# Editing a minibinder against a DUF6984 family protein

The target was a DUF6984 family protein from the Rhizobium/Agrobacterium group.

Target sequence: MPRGLTDDEKQLLKTLVGEGAPFFRDLETQIESCLVEEVPEGGLELKPIDGRRLEVSDTVLGSGSIYDVDDVPIIFDLLQYDGYIAKLLIEKADSSSIKRALNYREIRALGYGRGLSLER

Starting binder: NLEKKLLRVFRVYLVELLELAKEKSEEEEKEVEKEYKEIMKIDDLEEMKEGFQKLLMKYGEEKEAKKRSAFLDIMFEQIEKEKQ

The two are predicted to dock like this:
Amino acid sequence: MPRGLTDDEKQLLKTLVGEGAPFFRDLETQIESCLVEEVPEGGLELKPIDGRRLEVSDTVLGSGSIYDVDDVPIIFDLLQYDGYIAKLLIEKADSSSIKRALNYREIRALGYGRGLSLER
Amino acid sequence: NLEKKLLRVFRVYLVELLELAKEKSEEEEKEVEKEYKEIMKIDDLEEMKEGFQKLLMKYGEEKEAKKRSAFLDIMFEQIEKEKQ
Repeated sequence: MPRGLTDDEKQLLKTLVGEGAPFFRDLETQIESCLVEEVPEGGLELKPIDGRRLEVSDTVLGSGSIYDVDDVPIIFDLLQYDGYIAKLLIEKADSSSIKRALNYREIRALGYGRGLSLER
Repeated sequence: NLEKKLLRVFRVYLVELLELAKEKSEEEEKEVEKEYKEIMKIDDLEEMKEGFQKLLMKYGEEKEAKKRSAFLDIMFEQIEKEKQ
């Protein structure tokens, strides 16, 4: 059975994107109504059931990271497809197993606007 | 793919460099951004990595910059091995 996002997960997604994003209020509506499925490889599949399509073209809405105990980054990406949040991708940079419990308060992120200006 | 992961790690380290630079001045923060953008224009992945390693040494804390530089070398070696 699909579940809703936990409060910690909701805050994580907001932190990855940042309150400065022009679509942030629409994003919040999607997050609050989101059905979630955990995937075996880690991360989340997301299906918002309410909210308007985000006016955005970039597949990655926000990105953040935490260091694992071996100093290898664990990278979090919030992805959208067709204006709707679709996936939280969690990947360790060297593809080794994640060795720590994830504390979402430790996430470092630039947010949507600044992150976009530093692409390519 | 591993090339995309390397670019993602550049971004993780860049965030730390920007935070360190911002503590010193807005001018230094802008310099880091400018130098990063020039590095990202480099076509050759190895040259891009080496440019980013110089950025780490220039603006980062010495011990951390050396560790991060070594990790980038390890990632690049894995990329080269997968081309076989």

All structures and binding outcomes here are computed predictions, not laboratory measurements.

## Round 1: Y13N, L14Y

In the binder's first helix, Tyr13 packed against target Tyr67, while Leu14 only grazed target Leu118. Predicted binding with Y13N and L14Y worsened sharply, so the starting design remained the parent.

Tyr14 reached target Leu110, but Asn13 scarcely met target Tyr67. Losing the aromatic packing probably outweighed the added contact.

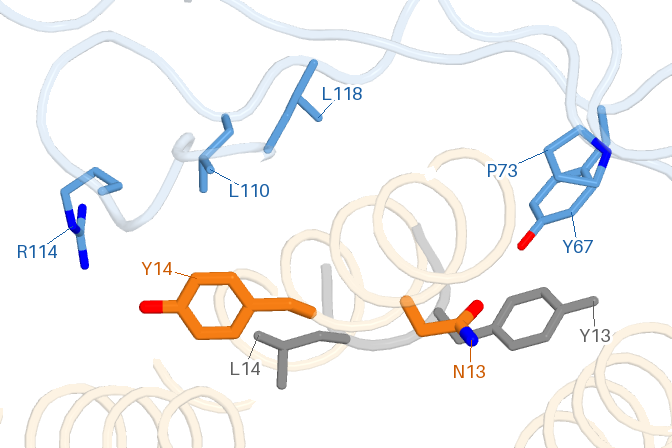
Y13N and L14Y near target Tyr67, Leu110 and Leu118, with old side chains gray, new ones orange and target residues blue. Throughout, dashed lines are the polar contacts of just the one model drawn; some don't hold up in repeat predictions, and the text doesn't count them.

## Round 2: R11Q, V12I

Binder Arg11 hydrogen-bonded to the target's Gly115 backbone and lay against Gly115 and Leu118. Binder Val12 touched target Ser65, Pro73 and Ile75. The predicted verdict on R11Q and V12I was a gain, making this the new parent.

Gln11 bonded to the target's Ser117 backbone, and Ile12 kept the Ser65 and Pro73 contacts. Neutral glutamine may suit this arginine-bearing loop, and isoleucine adds nonpolar bulk, but neither edit was tested alone.

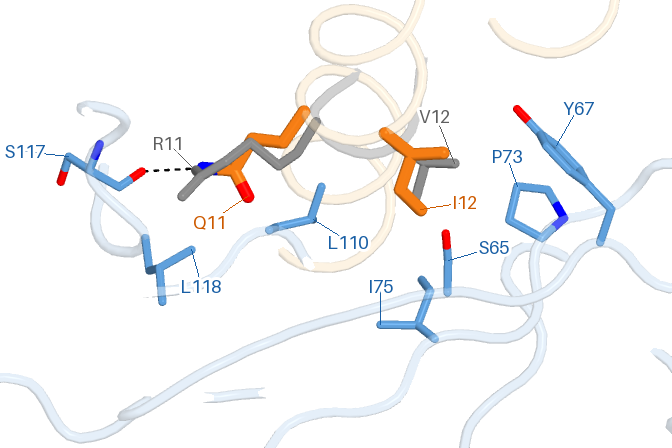
R11Q and V12I beside target Ser65, Pro73 and Ser117.

## Round 3: E3D, Q11R, M75R

Binder Glu3 formed a salt bridge with target Arg120, Gln11 held the target's Ser117 backbone, and Met75, in helix 4, rested on target Ala93. With E3D, Q11R and M75R, the modelled binder appeared to bind far less tightly and was dropped.

The shorter Asp3 lost the bridge, Arg11 packed against target Leu118, and Arg75 engaged target Ala93 through Ser95. The pose shifted, pulling binder Lys5 from several partners, which may have cancelled any benefit.

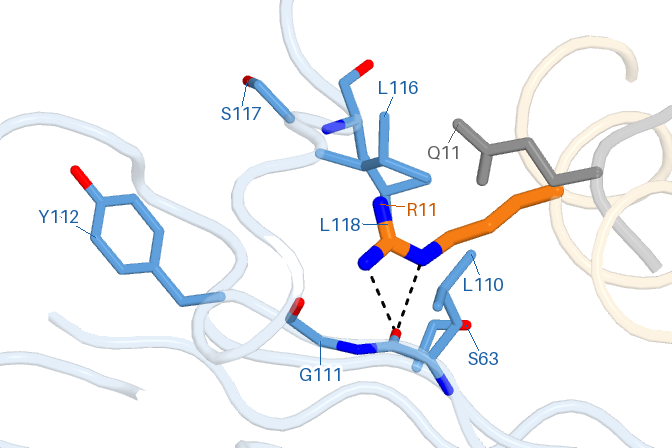
Q11R near target Leu116, Ser117 and Leu118.

## Round 4: E16I, D43E

Binder Glu16 both packed against and hydrogen-bonded to target Tyr67, while the backbone of Asp43, in a binder loop, bonded to target Arg120. When E16I and D43E were introduced, the predicted complex was much weaker, and the parent stayed.

No reliable binding position emerged. Isoleucine's side chain cannot hydrogen-bond, making E16I the likelier culprit.

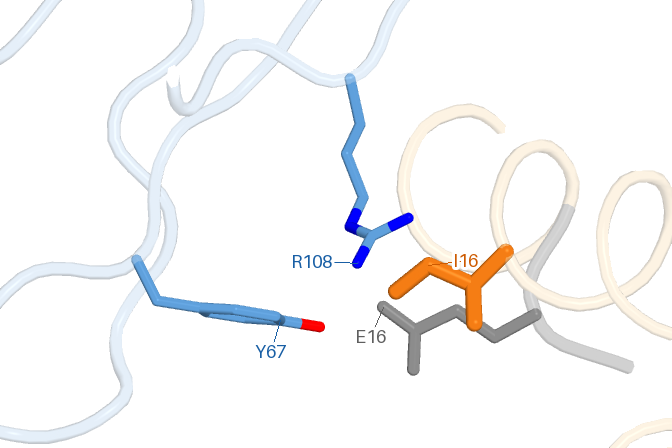
E16I with target Tyr67 and Arg108.

## Round 5: E16F, F71P

Binder Glu16 still held target Tyr67, and Phe71, in helix 4, covered target Val72, Pro73, Ala93 and Asp94. E16F and F71P severely compromised predicted affinity and were discarded.

Phe16 found no stable partner, and Pro71 retained only target Val72. Proline also disrupts helices, so both edits plausibly hurt.

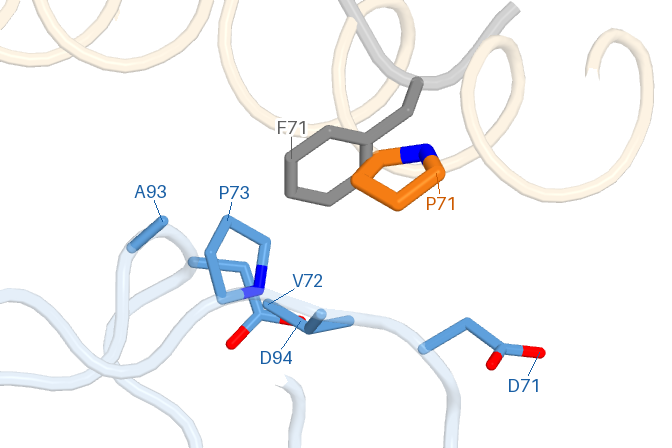
F71P facing target Val72, Pro73, Ala93 and Asp94.

## Round 6: Q11R, I12V, M48K

Binder Gln11 bonded to the target's Ser117 backbone, Ile12 sat on target Ser65 and Pro73, and Met48, in helix 3, brushed target Arg120. Computed binding with Q11R, I12V and M48K worsened, leaving the parent in place.

Arg11 gained a salt bridge to target Glu119 and Val12 regained target Ile75, but Lys48 put positive charge beside target Arg120. Either that repulsion or undoing round 2 could explain the loss.

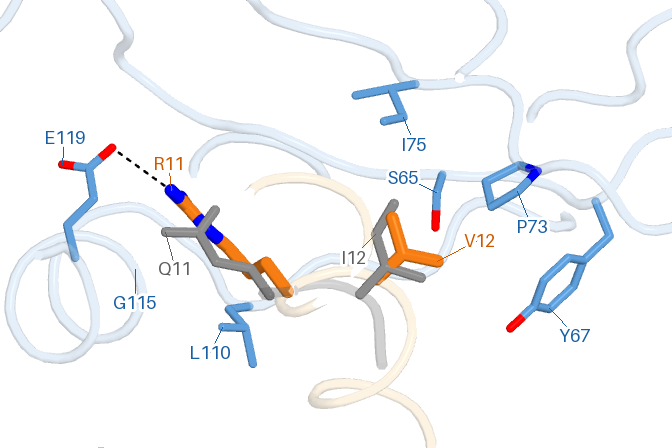
Q11R and I12V near target Ser65, Pro73, Ile75 and Glu119.

## Round 7: E16V, M40Y, M48Q

Binder Glu16 engaged target Tyr67, whereas Met40 and Met48 only skimmed target Arg120. The predicted verdict on E16V, M40Y and M48Q was a large loss, and none was kept.

Tyr40 bonded to the target's Ser117 backbone and Gln48 remained peripheral, but Val16 hardly reached target Tyr67. Every nonpolar replacement of Glu16 had accompanied a steep decline, suggesting that its polar tip mattered.

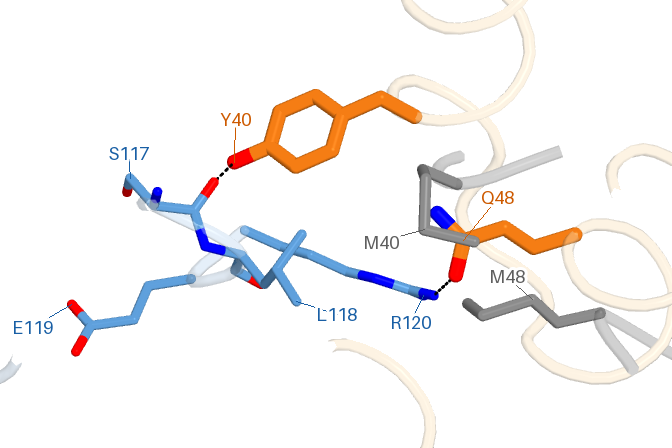
M40Y and M48Q near target Ser117 and Arg120.

## Round 8: V9I, Q78N

Binder Val9 lightly touched target Pro73 and Ala93, and Gln78 grazed target Asp94. With V9I and Q78N, the binder was predicted to bind much less tightly, so the parent stood.

Ile9 packed against target Ala93, while Asn78 lost contact. Binder Lys5 and Gln11 lost hydrogen bonds to the target backbone, perhaps through crowding, though the contacts hardly explained so large a drop.

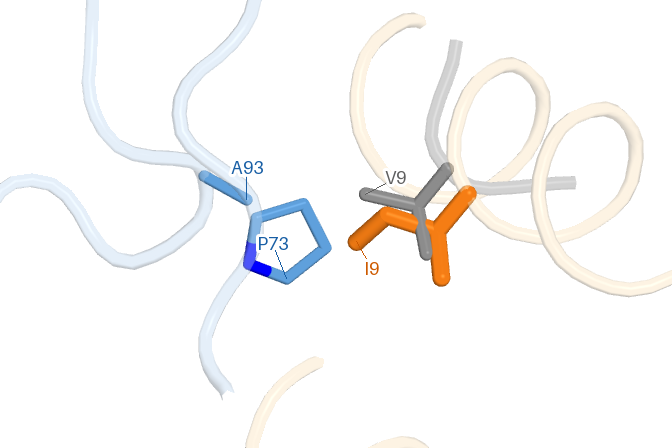
V9I beside target Pro73 and Ala93.

## Round 9: R8F, E19D

Binder Arg8 formed a salt bridge with target Asp77, hydrogen-bonded to Ser63 and the Leu118 backbone, and packed against Ser63, Ile75 and Leu110. Binder Glu19 paired with target Arg108. When R8F and E19D were introduced, the modelled complex was weaker and was set aside.

Asp19 preserved its bridge. Phe8 kept the packing but none of the polar bonds, the likely cost.

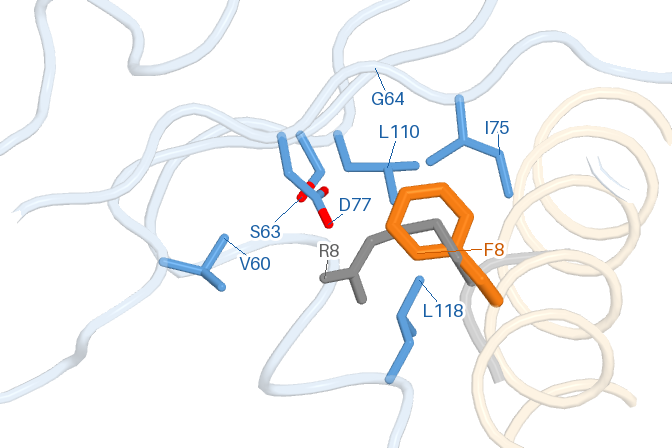
R8F among target Ser63, Ile75, Asp77 and Leu110.

## Round 10: E3R, E19A

Binder Glu3 and Glu19 formed salt bridges with target Arg120 and Arg108, respectively. E3R and E19A compromised predicted affinity and were not retained.

Neither replacement held a steady contact, suggesting that at least one acid helped by complementing a target arginine.

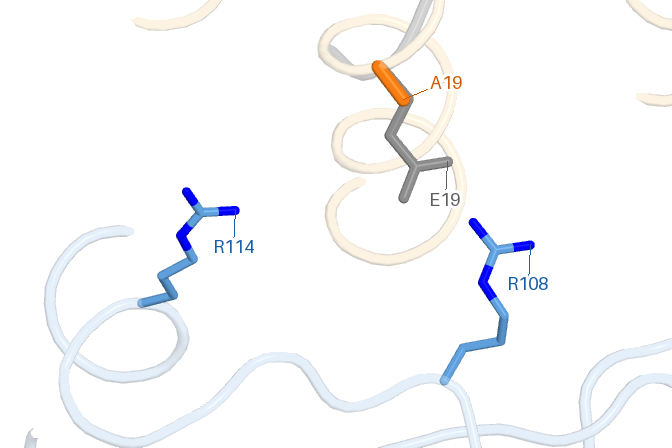
E19A near target Arg108 and Arg114.

## Round 11: K4W, L14Y

Binder Lys4 had no lasting target contact, and Leu14 packed against target Leu116. Predicted binding with K4W and L14Y improved, and this design became the parent.

Trp4 spread across target Ile75, Leu89, Glu91 and Leu118, while Tyr14 made no stable contact. Covering that largely hydrophobic patch with a broad ring probably helped, although K4W was not isolated.

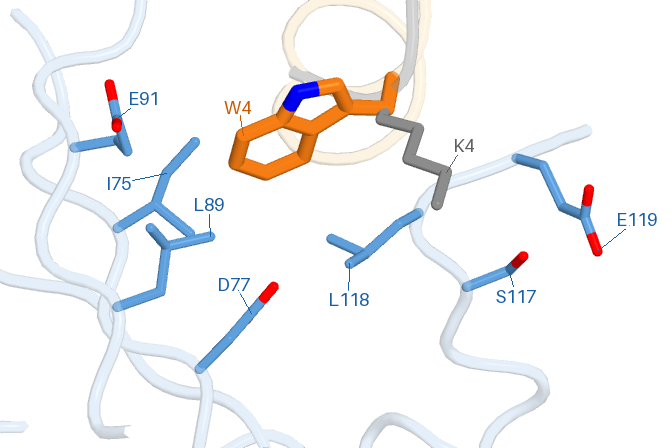
K4W against target Ile75, Leu89, Glu91 and Leu118.

## Round 12: Q78R, E80K

In helix 4, binder Gln78 just reached target Asp94, and Glu80 had no steady partner. The predicted verdict on Q78R and E80K was neutral, so the parent was kept.

Arg78 hydrogen-bonded to the target's Asp94 backbone, and Lys80 stayed unengaged. A bond at the edge may do little more than replace one to water.

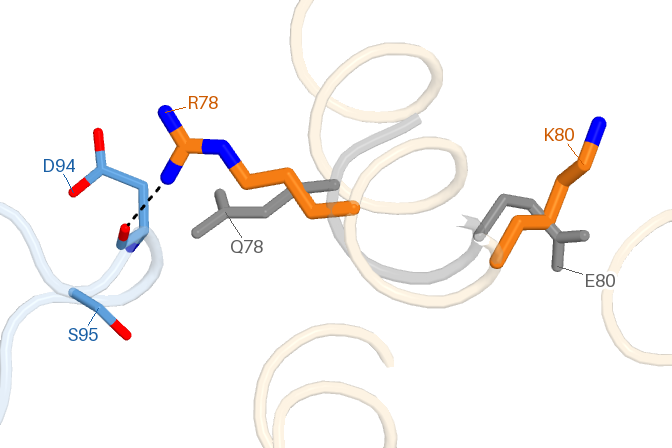
Q78R and E80K near target Asp94 and Ser95.

## Round 13: L72A, F76M, Q78R

Binder Leu72 and Phe76 made no steady target contacts, and Gln78 grazed target Asp94. With L72A, F76M and Q78R, the modelled binder appeared to bind more tightly and became the parent.

Arg78 again bonded to the target's Asp94 backbone, while Ala72 and Met76 remained unengaged. Binder Trp4 traded target Leu89 and Glu91 for Arg120. Since Q78R had brought no gain alongside E80K, repacking within the binder may have contributed, but the contacts left the cause unclear.

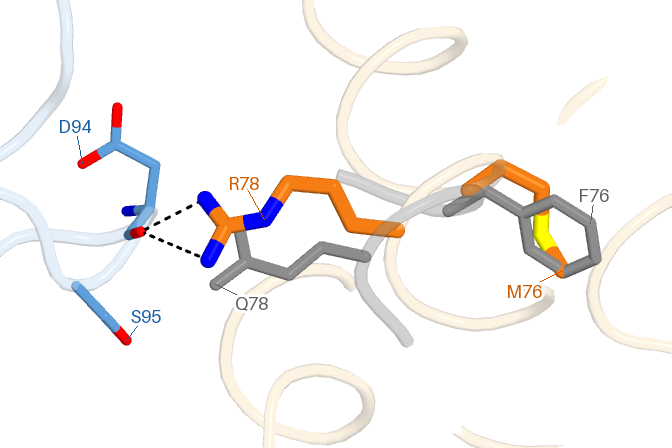
Q78R and F76M with target Asp94 and Ser95.

## Round 14: K5Q, Y36Q

Binder Lys5 formed a salt bridge with target Glu91, packed against Glu91 and Ala93, and bonded to Ser95 and the Lys92 backbone. Binder Tyr36, in helix 2, leaned on target Leu116. When K5Q and Y36Q were introduced, the predicted complex was far weaker, and both were dropped.

Gln5 managed only a hydrogen bond to target Glu91, and Gln36 disengaged. Lost charge pairing and lost aromatic packing could both have contributed.

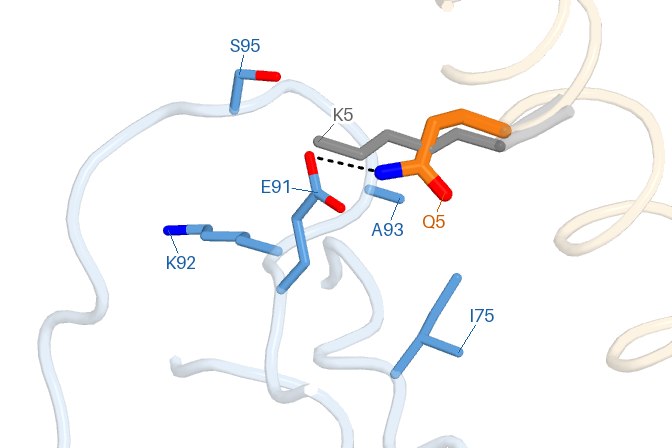
K5Q near target Glu91, Lys92, Ala93 and Ser95.

## Round 15: Y13L, F71H

Binder Tyr13 rested on target Tyr67, and Phe71 on target Val72 and Asp94. Y13L and F71H greatly compromised predicted affinity, leaving the parent unchanged.

Leu13 barely reached target Tyr67, like Asn13 earlier, suggesting that hydrophobicity could not replace the ring. The more polar His71 touched target Val72 and Pro73 and may also have hurt.

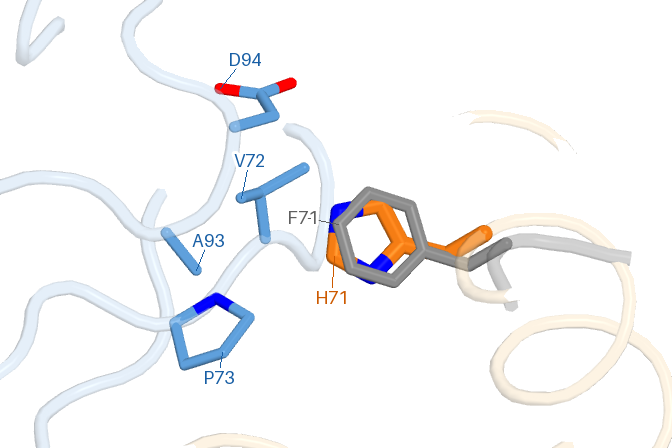
F71H facing target Val72, Pro73 and Asp94.

## Round 16: L2I, I12L

Binder Leu2 skimmed target Ala93 through Ser95, and Ile12 packed against target Ser65 and Pro73. Predicted binding with L2I and I12L worsened markedly, and the parent stayed.

Ile2 lost contact, Leu12 additionally reached target Tyr67 and Arg108, and the pose shifted. Leucine's different branching may have displaced the helix, as binder Arg8 lost its hold on target Leu118.

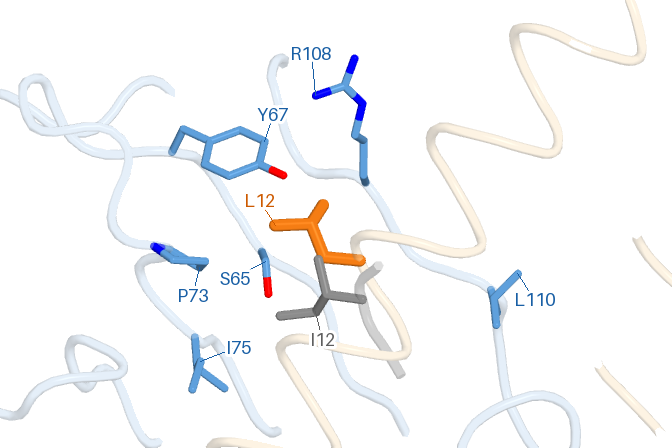
I12L among target Ser65, Tyr67, Pro73 and Arg108.

## What the predictions favor

The best design came from round 13 and carried K4W, R11Q, V12I, L14Y, L72A, F76M and Q78R. Its interface was confidently modelled, and its predicted binding far exceeded the start's.

Final binder: NLEWKLLRVFQIYYVELLELAKEKSEEEEKEVEKEYKEIMKIDDLEEMKEGFQKLLMKYGEEKEAKKRSAFADIMMERIEKEKQ

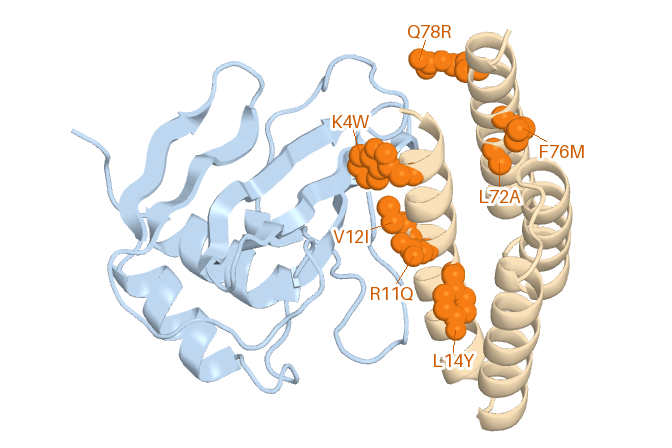
The final complex, with the target pale blue, the binder pale orange and side chains that differ from the start as orange spheres.

Helix 1 carried most of the interface. Though edits were always tested in groups, the predictions favor tryptophan at binder position 4 over target Ile75, and positive Lys5 and Arg8 opposite target Glu91 and Asp77. They also favor neutral Gln11 by the target's Ser117 backbone, β-branched Ile12 on target Pro73, aromatic Tyr13 against target Tyr67, and acids at 16 and 19 facing target Tyr67 and Arg108. Beyond that helix, they support keeping binder Tyr36 and Phe71 on target Leu116 and Val72.

They disfavor nonpolar residues at 16, losing the ring at 13, leucine at 12, proline or histidine at 71, and positive charge at 3 or 48 near target Arg120. Above all, they favor added contacts that leave the existing pose and polar bonds largely intact.